The most distinctive residue of this site is an exposed phenylalanine on a target helix, with an arginine beside it and a small nonpolar patch around it. A binder has to cover that patch and also satisfy the charged residues at its edges. The target is the bifunctional adenosylcobalamin biosynthesis protein, an enzyme of vitamin B12 synthesis; the sequence shown may be one domain of it.

Target sequence: MQNADISHQGSPDRLTVVTGGARSGKSRFAEGLVRAMARPKVYIATAEGRDDEMRARIAAHRADRAAGGWQTIEAPLDLAGALSDVAPGSAVLLDCATLWLTNILLAGRDLSAETGHLLDALKQSPAEVVIVTNEVGWSIVPENALARQFRDEQGRLNQRLAAQAGRVAVVVAGLPLWLKDPETGTGTGTA

Starting minibinder: MDDDDDDDEDLASASFAELLEMLRDLKEKLRETDDDDPEARSRFRAMWFAIAMAFAAKRRADRGDASEDDEEAAEEIVVLLLRMFYVLFF

This is the structural model for those sequences.
Amino acid sequence: MQNADISHQGSPDRLTVVTGGARSGKSRFAEGLVRAMARPKVYIATAEGRDDEMRARIAAHRADRAAGGWQTIEAPLDLAGALSDVAPGSAVLLDCATLWLTNILLAGRDLSAETGHLLDALKQSPAEVVIVTNEVGWSIVPENALARQFRDEQGRLNQRLAAQAGRVAVVVAGLPLWLKDPETGTGTGTA
Amino acid sequence: MDDDDDDDEDLASASFAELLEMLRDLKEKLRETDDDDPEARSRFRAMWFAIAMAFAAKRRADRGDASEDDEEAAEEIVVLLLRMFYVLFF
């Protein structure tokens, strides 16, 4: 039998989604997942410096990450390009997809098309990727049609990411709950 | 009649200047509100998203025909939306 051993099956397991509400601890948890992989660490930053205050905050966070051994790629719009630029064997923290979707919206780009490009790039990436999303729709009272539309688009992105990911965690009050985890079989059944 | 329906119509037909005014008003209300009022923050988040969606729809509709004044207003709207996004969601 010439079947490859389990070590050649990294493709379906390479994507982890970490989600949660504001101040849930999701970014700290996602960072810990990447550190535990013991690979070169790459941070894909989606924030864009549009004024001096934003630029100063971005620079401070970048300096802190560099001190922690992270390489930073800034990609407020072009996540697919950023993913293709990551060296094979790297572990990636992408923080966050919610801000990215907001950047795409404000640039007047097609949310559905750009989401498709991101999902394709994640599928083809050889890197171990941890992507952070917010559950912003949980905190929105749908007072009008436009707010409901964005809630629905963010929810669709989260569902598509979770379907493609090998692992999914939600973080509540600093505590992770694995919604999809092949180690325990959680969320992988087709009941 | 339901006032919520009137708000939707106002946003869908708003000019860039009107959206900017609404966003400045929202920013001021946010600054005046207690940081620990979760119901108010939920309403501010919802209005933020509504304005952002209305802005995006109008920008797509006006693509290629925007005046210089419209482009200046649009840039200010983007800056305010992003600054408020950090306050409301991070």

The phenylalanine is F150 and its neighbor is R151. Nearby, target residues L99, T102, L105 and L106 line one helix, while R50, D51 and E53 form a charged edge. The binder reaches the site with three helices: helix 1 near N144 and L146, helix 3 across the nonpolar center, and helix 4 along L99, L106 and the charged edge.

Structures and binding changes alike are computed by a model, not measured. Whether any of these designs really binds is unknown.

## Design 1: positions 55, 81, 82 and 90

This design combines F to L at position 55, L to M at positions 81 and 82, and F to Y at position 90. The predicted effect is negative. In the starting design, binder residues F55, L81 and L82 all pack on target L106, and F90 packs on C96. Afterward L55 and M81 only graze L106, M82 moves to L99, and Y90 sits loosely near R23, D95 and C96. Weaker cover of L106 may contribute, but the four mutations cannot be separated.

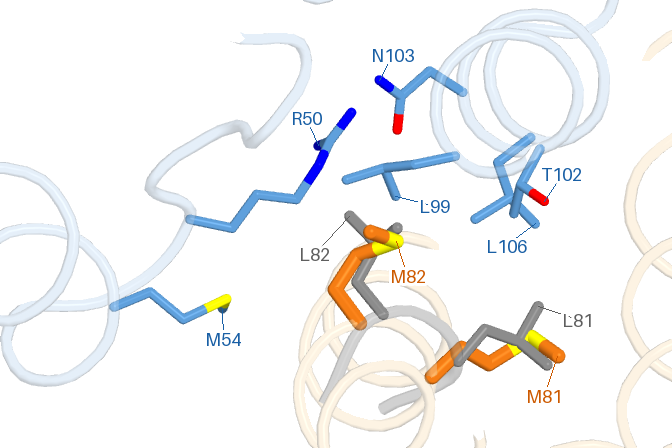
L to M at positions 81 and 82, with target residues R50, M54, L99, T102, N103 and L106; old side chains are gray, new ones orange and the target's blue. In every panel, a dashed line is a polar contact in that particular model; the text counts only contacts that most of the models share.

## Design 2: position 75

The mutation is E to R at position 75, on helix 4 of the binder. Its predicted effect is negative. E75 forms a salt bridge with target R50; R75 has no lasting contact with the target. Like charges repel, which probably explains the lost pairing. Contacts far from the mutation also go, including those of binder D8 with N144 and A145.

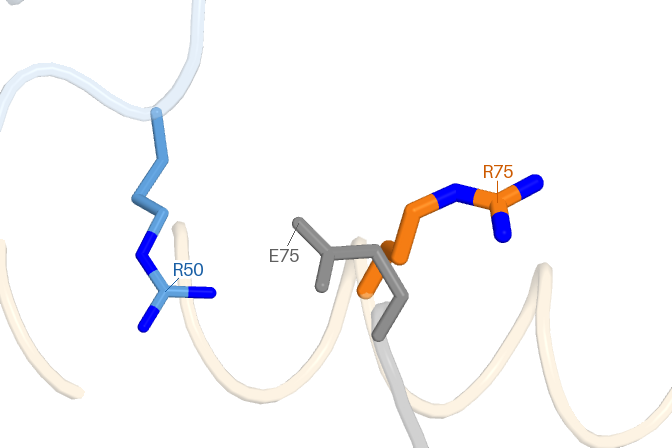
E to R at position 75, shown with target residue R50.

## Design 3: position 83

Here R becomes N at position 83, also on helix 4. The model predicts a negative effect. R83 bridges two target acids, D51 and E53, and lies against M54. N83 keeps only a hydrogen bond to D51. Binder F85 and Y86 pick up contacts with T102 and M54, yet these do not make up the difference. The likely reason is charge: asparagine is neutral and cannot form a salt bridge with either acid.

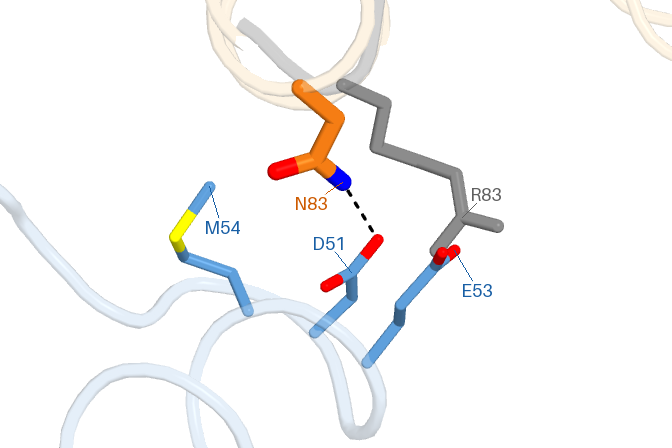
R to N at position 83, shown with target residues D51, E53 and M54.

## Design 4: positions 8, 49, 56 and 83

Four mutations come together: D to G at position 8, F to M at position 49, A to L at position 56, and R to N at position 83. The predicted effect is strongly negative. In the incumbent, D8 meets N144 and the backbone of A145, F49 covers V136, I140, A147 and F150, A56 touches L105, and R83 holds D51 and E53. The model finds no reliable placement for the new design, so its contacts cannot be read. R to N at position 83 is negative alone, but the shares of the other three are unknown.

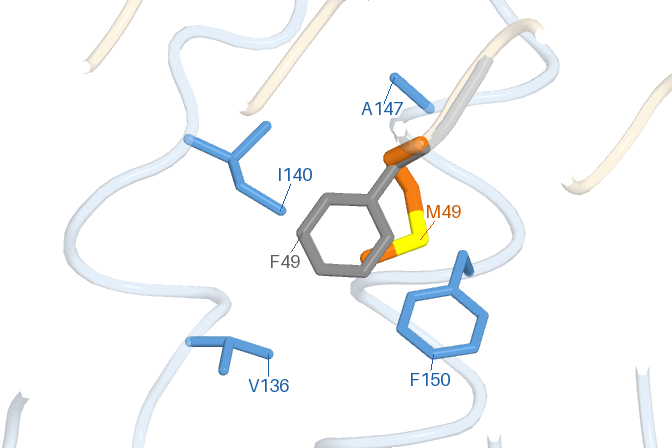
F to M at position 49, laid onto the earlier design's pose, with target residues V136, I140, A147 and F150.

## Design 5: positions 49, 63, 83 and 86

This design carries F to E at position 49, R to A at position 63, R to K at position 83, and Y to M at position 86. Again the predicted effect is negative, and large. The incumbent's F49 sits on the nonpolar patch around F150, R63 hydrogen-bonds to the backbone of G108, R83 pairs with D51 and E53, and Y86 packs on L99. With the mutations, the predicted position of the binder is too uncertain to interpret. A charged residue suits a nonpolar patch poorly, so E49 is a plausible contributor, but this design does not isolate it.

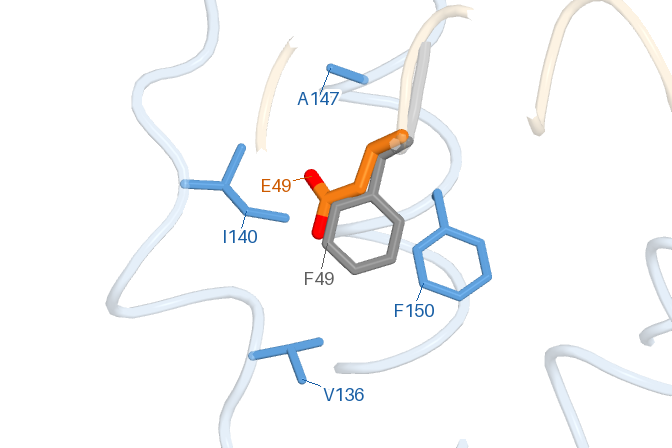
F to E at position 49, laid onto the earlier design's pose, with target residues V136, I140, A147 and F150.

## Design 6: position 90

F becomes Q at position 90, in the loop at the binder's C-terminal end. The predicted effect is positive, and this design becomes the incumbent. F90 packs on target C96; Q90 gives that up and comes only loosely near R23. On contacts alone this looks like a loss, so they do not explain the gain.

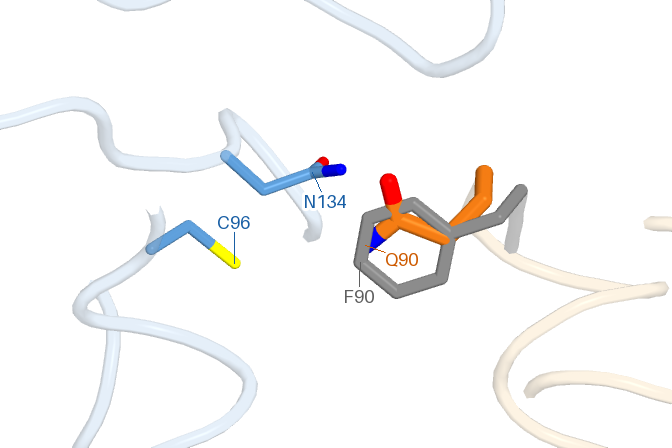
F to Q at position 90, shown with target residues C96 and N134.

## Design 7: position 75

E to R at position 75 returns, now beside Q90. This time the predicted effect is strongly negative. The incumbent still has the salt bridge between binder E75 and target R50. The mutated design has no dependable pose, so the fate of R75 is unclear. Placing a positive charge opposite R50 remains the simplest explanation, and it agrees with the earlier test.

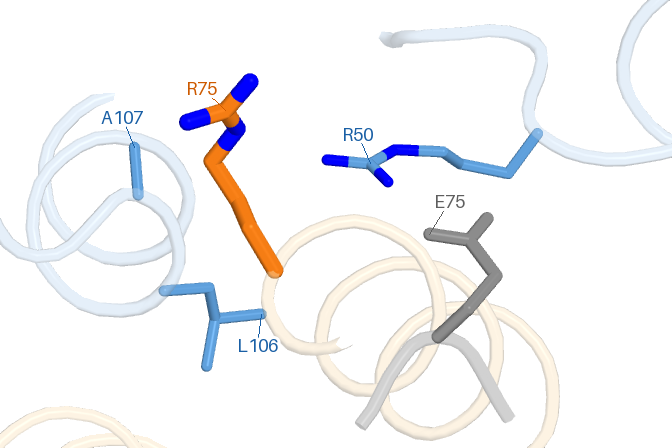
E to R at position 75, laid onto the earlier design's pose, with target residues R50, L106 and A107.

## Design 8: position 50

The mutation is A to I at position 50, in the middle of helix 3. The predicted effect is negative by a wide margin. A50 lies close to target N144, L146 and A147 but makes only light contact. For I50 the model gives no trustworthy arrangement. Isoleucine is much bulkier than alanine, so there may be too little room for it here; without a pose, that stays a guess.

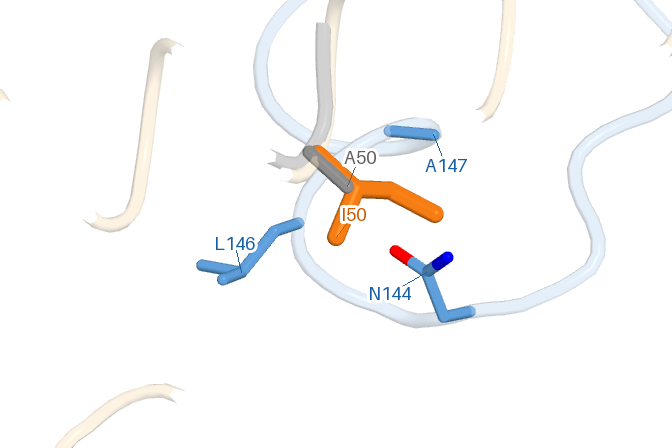
A to I at position 50, laid onto the earlier design's pose, with target residues N144, L146 and A147.

## Design 9: position 46

A is replaced by N at position 46, on helix 3. The predicted effect is positive, and the mutation joins Q90 in the incumbent. A46 merely brushes P142 and A147. N46 hydrogen-bonds to target S139 and R151 and packs on E143 and A147. Nearby, binder E39 and R43 now reach V141, and S42 bonds to S139. A polar side chain probably suits this polar rim better than alanine, which cannot hydrogen-bond through its side chain.

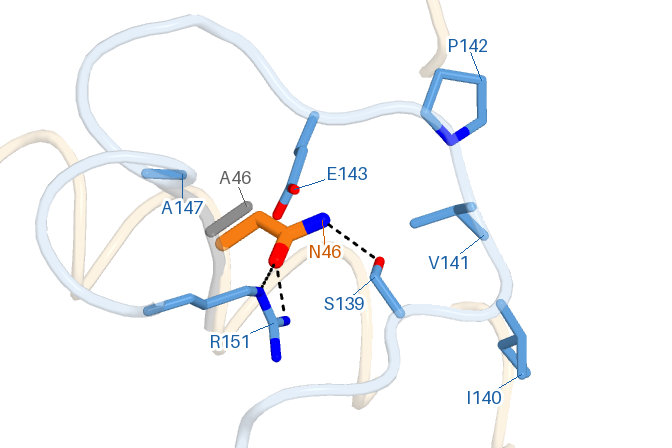
A to N at position 46, shown with target residues S139, I140, V141, P142, E143, A147 and R151.

## Design 10: position 49

F to E at position 49 is now tested alone. The predicted effect is strongly negative. In the incumbent, F49 packs on V136, A147, F150 and R151. With E49 the model no longer commits to a binding pose. The inference is that an acidic side chain is a poor replacement for an aromatic ring against V136 and F150, even with R151 close by.

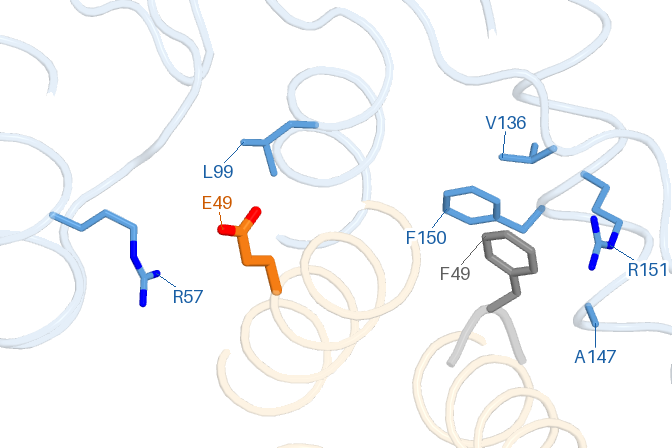
F to E at position 49, laid onto the earlier design's pose, with target residues R57, L99, V136, A147, F150 and R151.

## Design 11: positions 8, 82, 83 and 89

The mutations are D to A at position 8, L to Q at position 82, R to K at position 83, and F to L at position 89. Together their predicted effect is positive, and all four enter the incumbent. A8 packs on target N144, where D8 had no stable contact. Q82 trades packing on M54 and L106 for hydrogen bonds to E48 and N103. K83 keeps the salt bridges to D51 and E53. L89 loses V136, but its backbone bonds to K26 as well as N134. N46 loses its bond to S139. Retained positive charge at 83 and new polar contacts at 82 fit the gain, though no single mutation can be credited.

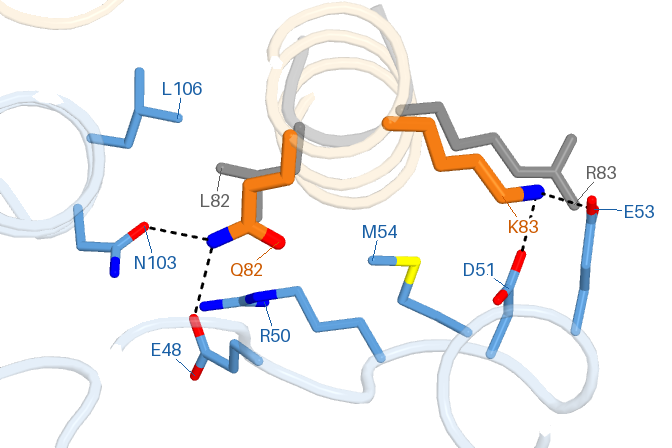
L to Q at position 82 and R to K at position 83, with target residues E48, R50, D51, E53, M54, N103 and L106.

## Design 12: position 52

A becomes L at position 52, on helix 3. The predicted effect is neutral, and the incumbent stays. A52 hardly reaches L106, whereas L52 packs on T102, L105, L106 and F150. Meanwhile binder L81 loses L106 and Q82 gains it. The added nonpolar contact may be partly offset by that rearrangement.

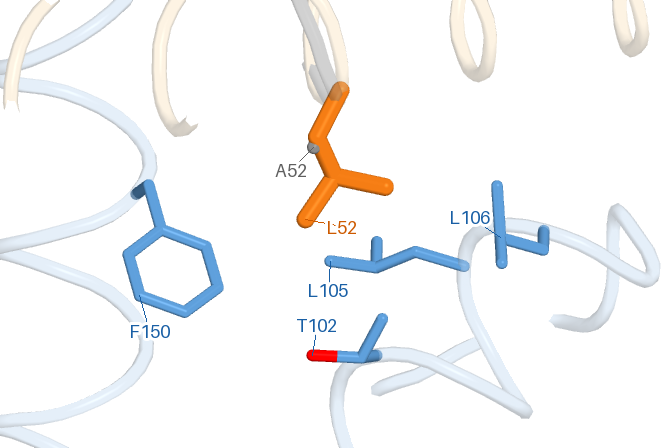
A to L at position 52, shown with target residues T102, L105, L106 and F150.

## Design 13: position 12

On helix 1, A changes to L at position 12. No clear predicted effect follows, so the incumbent is kept. A12 only skims target L146, while L12 packs on it. Binder R60 also gains a hydrogen bond to the backbone of R109. Binder L11 already covers L146, so the extra contact may be largely redundant.

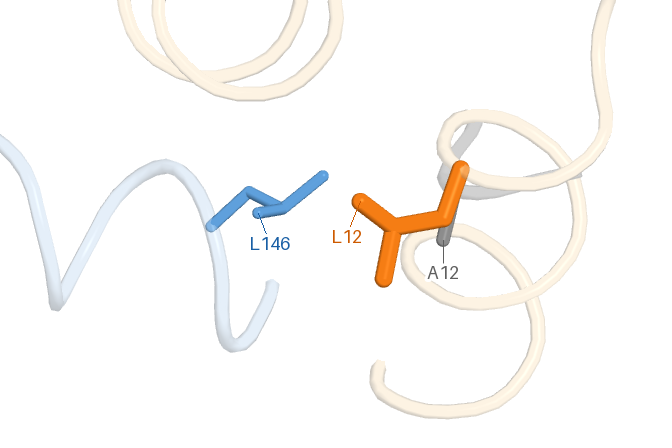
A to L at position 12, shown with target residue L146.

## Design 14: positions 11, 41, 52 and 85

This design joins L to I at position 11, R to K at position 41, A to M at position 52, and F to H at position 85. The predicted effect is negative. I11 still packs on L146, and K41 leaves the neighborhood of target R23. M52 gains T102, L105, L106 and F150. H85 keeps T98 and L99 but loses C96, and binder A50 loses A147. Histidine is more polar than phenylalanine and may suit this nonpolar spot less well, but the mutations are not separated.

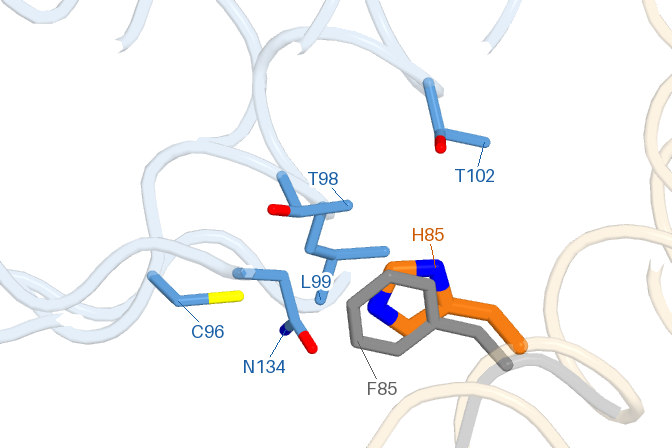
F to H at position 85, shown with target residues C96, T98, L99, T102 and N134.

## Design 15: position 79

V is swapped for T at position 79, on helix 4. The predicted effect is neutral; the incumbent stands. Both V79 and T79 pack on target R50, and binder E39 gains I140. The two side chains are similar in size, which fits the small response.

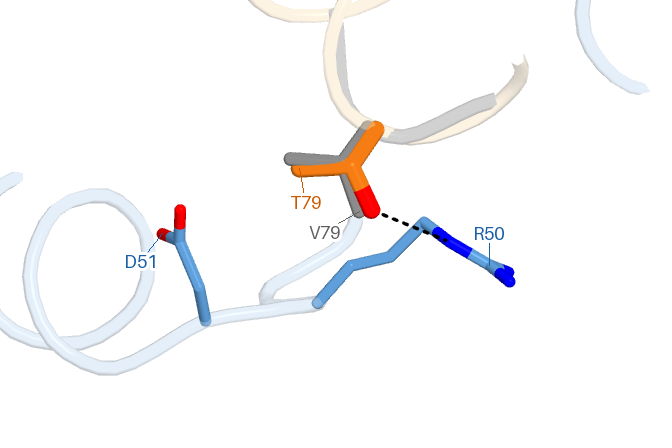
V to T at position 79, shown with target residues R50 and D51.

## Design 16: position 49

F to E at position 49 is tried once more, against the updated incumbent. Its predicted effect is negative, though less severe than before. This time there is a readable pose: E49 makes a salt bridge with target R151 and still touches A147 and F150, but it loses V136. The charge pairing apparently does not compensate for replacing a nonpolar ring with an acid.

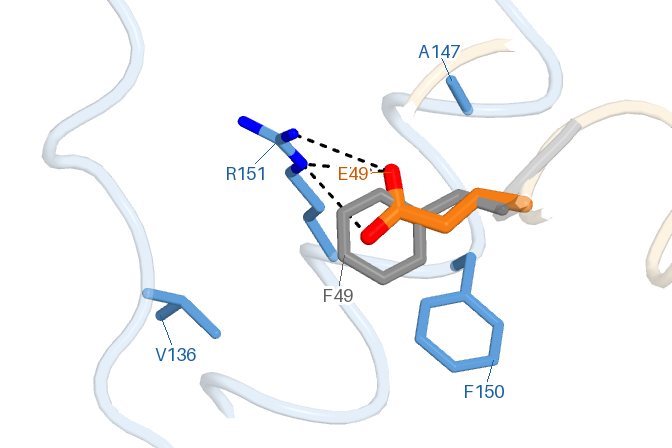
F to E at position 49, shown with target residues V136, A147, F150 and R151.

## Design 17: positions 8, 41, 49 and 85

Four mutations arrive together: A to Q at position 8, R to D at position 41, F to M at position 49, and F to L at position 85. The predicted effect is negative, and large. The binder shifts on the target. Q8, D41 and M49 have no lasting contacts, and L85 exchanges C96, T98 and L99 for T102. Binder L11 also leaves L146. Losing two aromatic rings may matter, but the shift blurs every individual contribution.

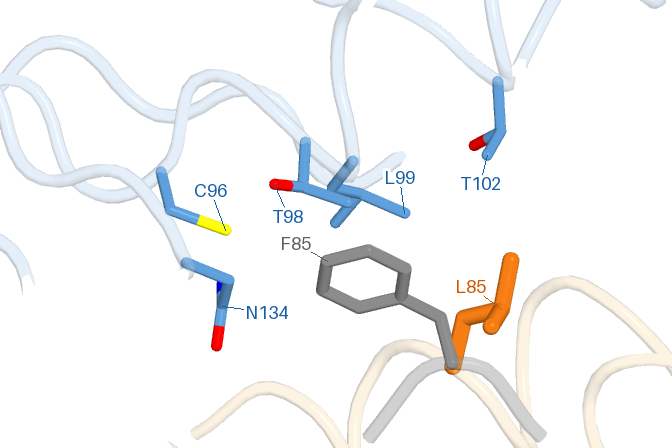
F to L at position 85, shown with target residues C96, T98, L99, T102 and N134.

## Design 18: position 7

D gives way to S at position 7, near the start of helix 1. The predicted effect is neutral, and the incumbent is unchanged. D7 scarcely meets target N144, while S7 hydrogen-bonds to it. One more polar contact at this edge apparently adds little.

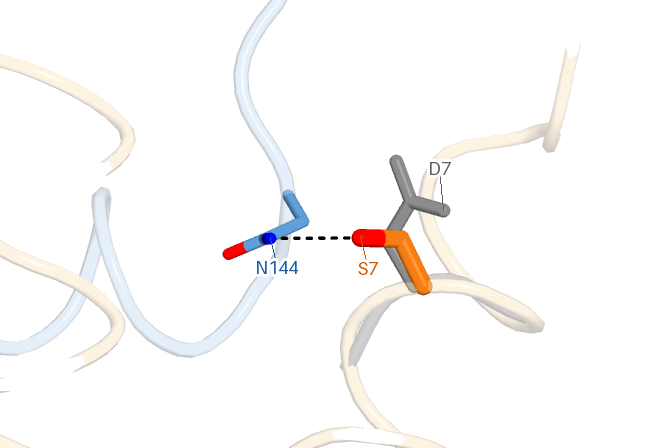
D to S at position 7, shown with target residue N144.

## The overall best

The best design is the incumbent set by design 11. It carries A8, N46, Q82, K83, L89 and Q90, and its predicted effect relative to the start is strongly positive.

Final minibinder: MDDDDDDAEDLASASFAELLEMLRDLKEKLRETDDDDPEARSRFRNMWFAIAMAFAAKRRADRGDASEDDEEAAEEIVVLLQKMFYVLLQ

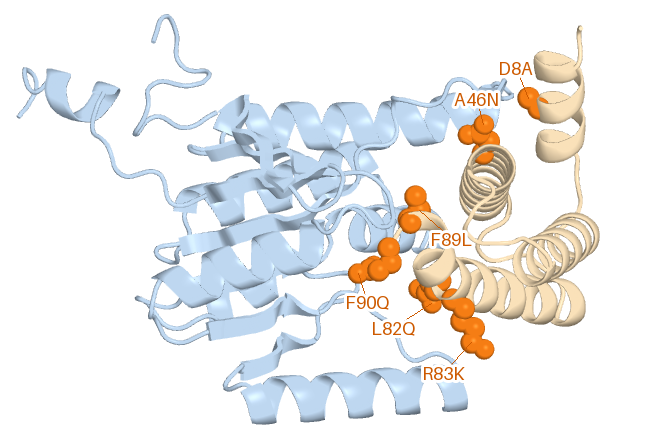
The whole final complex, with the target pale blue, the binder pale orange, and the side chains that differ from the start as orange spheres.

## What this target wants from a binder

The predictions favor an aromatic side chain at binder position 49, over V136, A147, F150 and R151. Glutamate is negative there in both tests on its own, even when it pairs with R151. Methionine appears only in negative combinations, so its own effect is open.

Charge should complement the target's edge. Position 75 favors an acid facing R50, and arginine there is negative twice. Position 83 favors a positive side chain facing D51 and E53: asparagine is negative alone, while lysine keeps both salt bridges within a positive combination.

Position 46 favors asparagine over alanine, with hydrogen bonds at the polar rim near R151. Position 82 accepts glutamine near E48 and N103, although its benefit is not isolated. Position 90 favors glutamine over phenylalanine for reasons the contacts do not show.

Position 50 is best kept small, since isoleucine is strongly negative. Leucine at 12 or 52, threonine at 79 and serine at 7 are tolerated without clear gain, so added contact alone is a weak guide. At position 85, phenylalanine remains the cautious choice near C96, T98 and L99, because both replacements were tested only in negative combinations.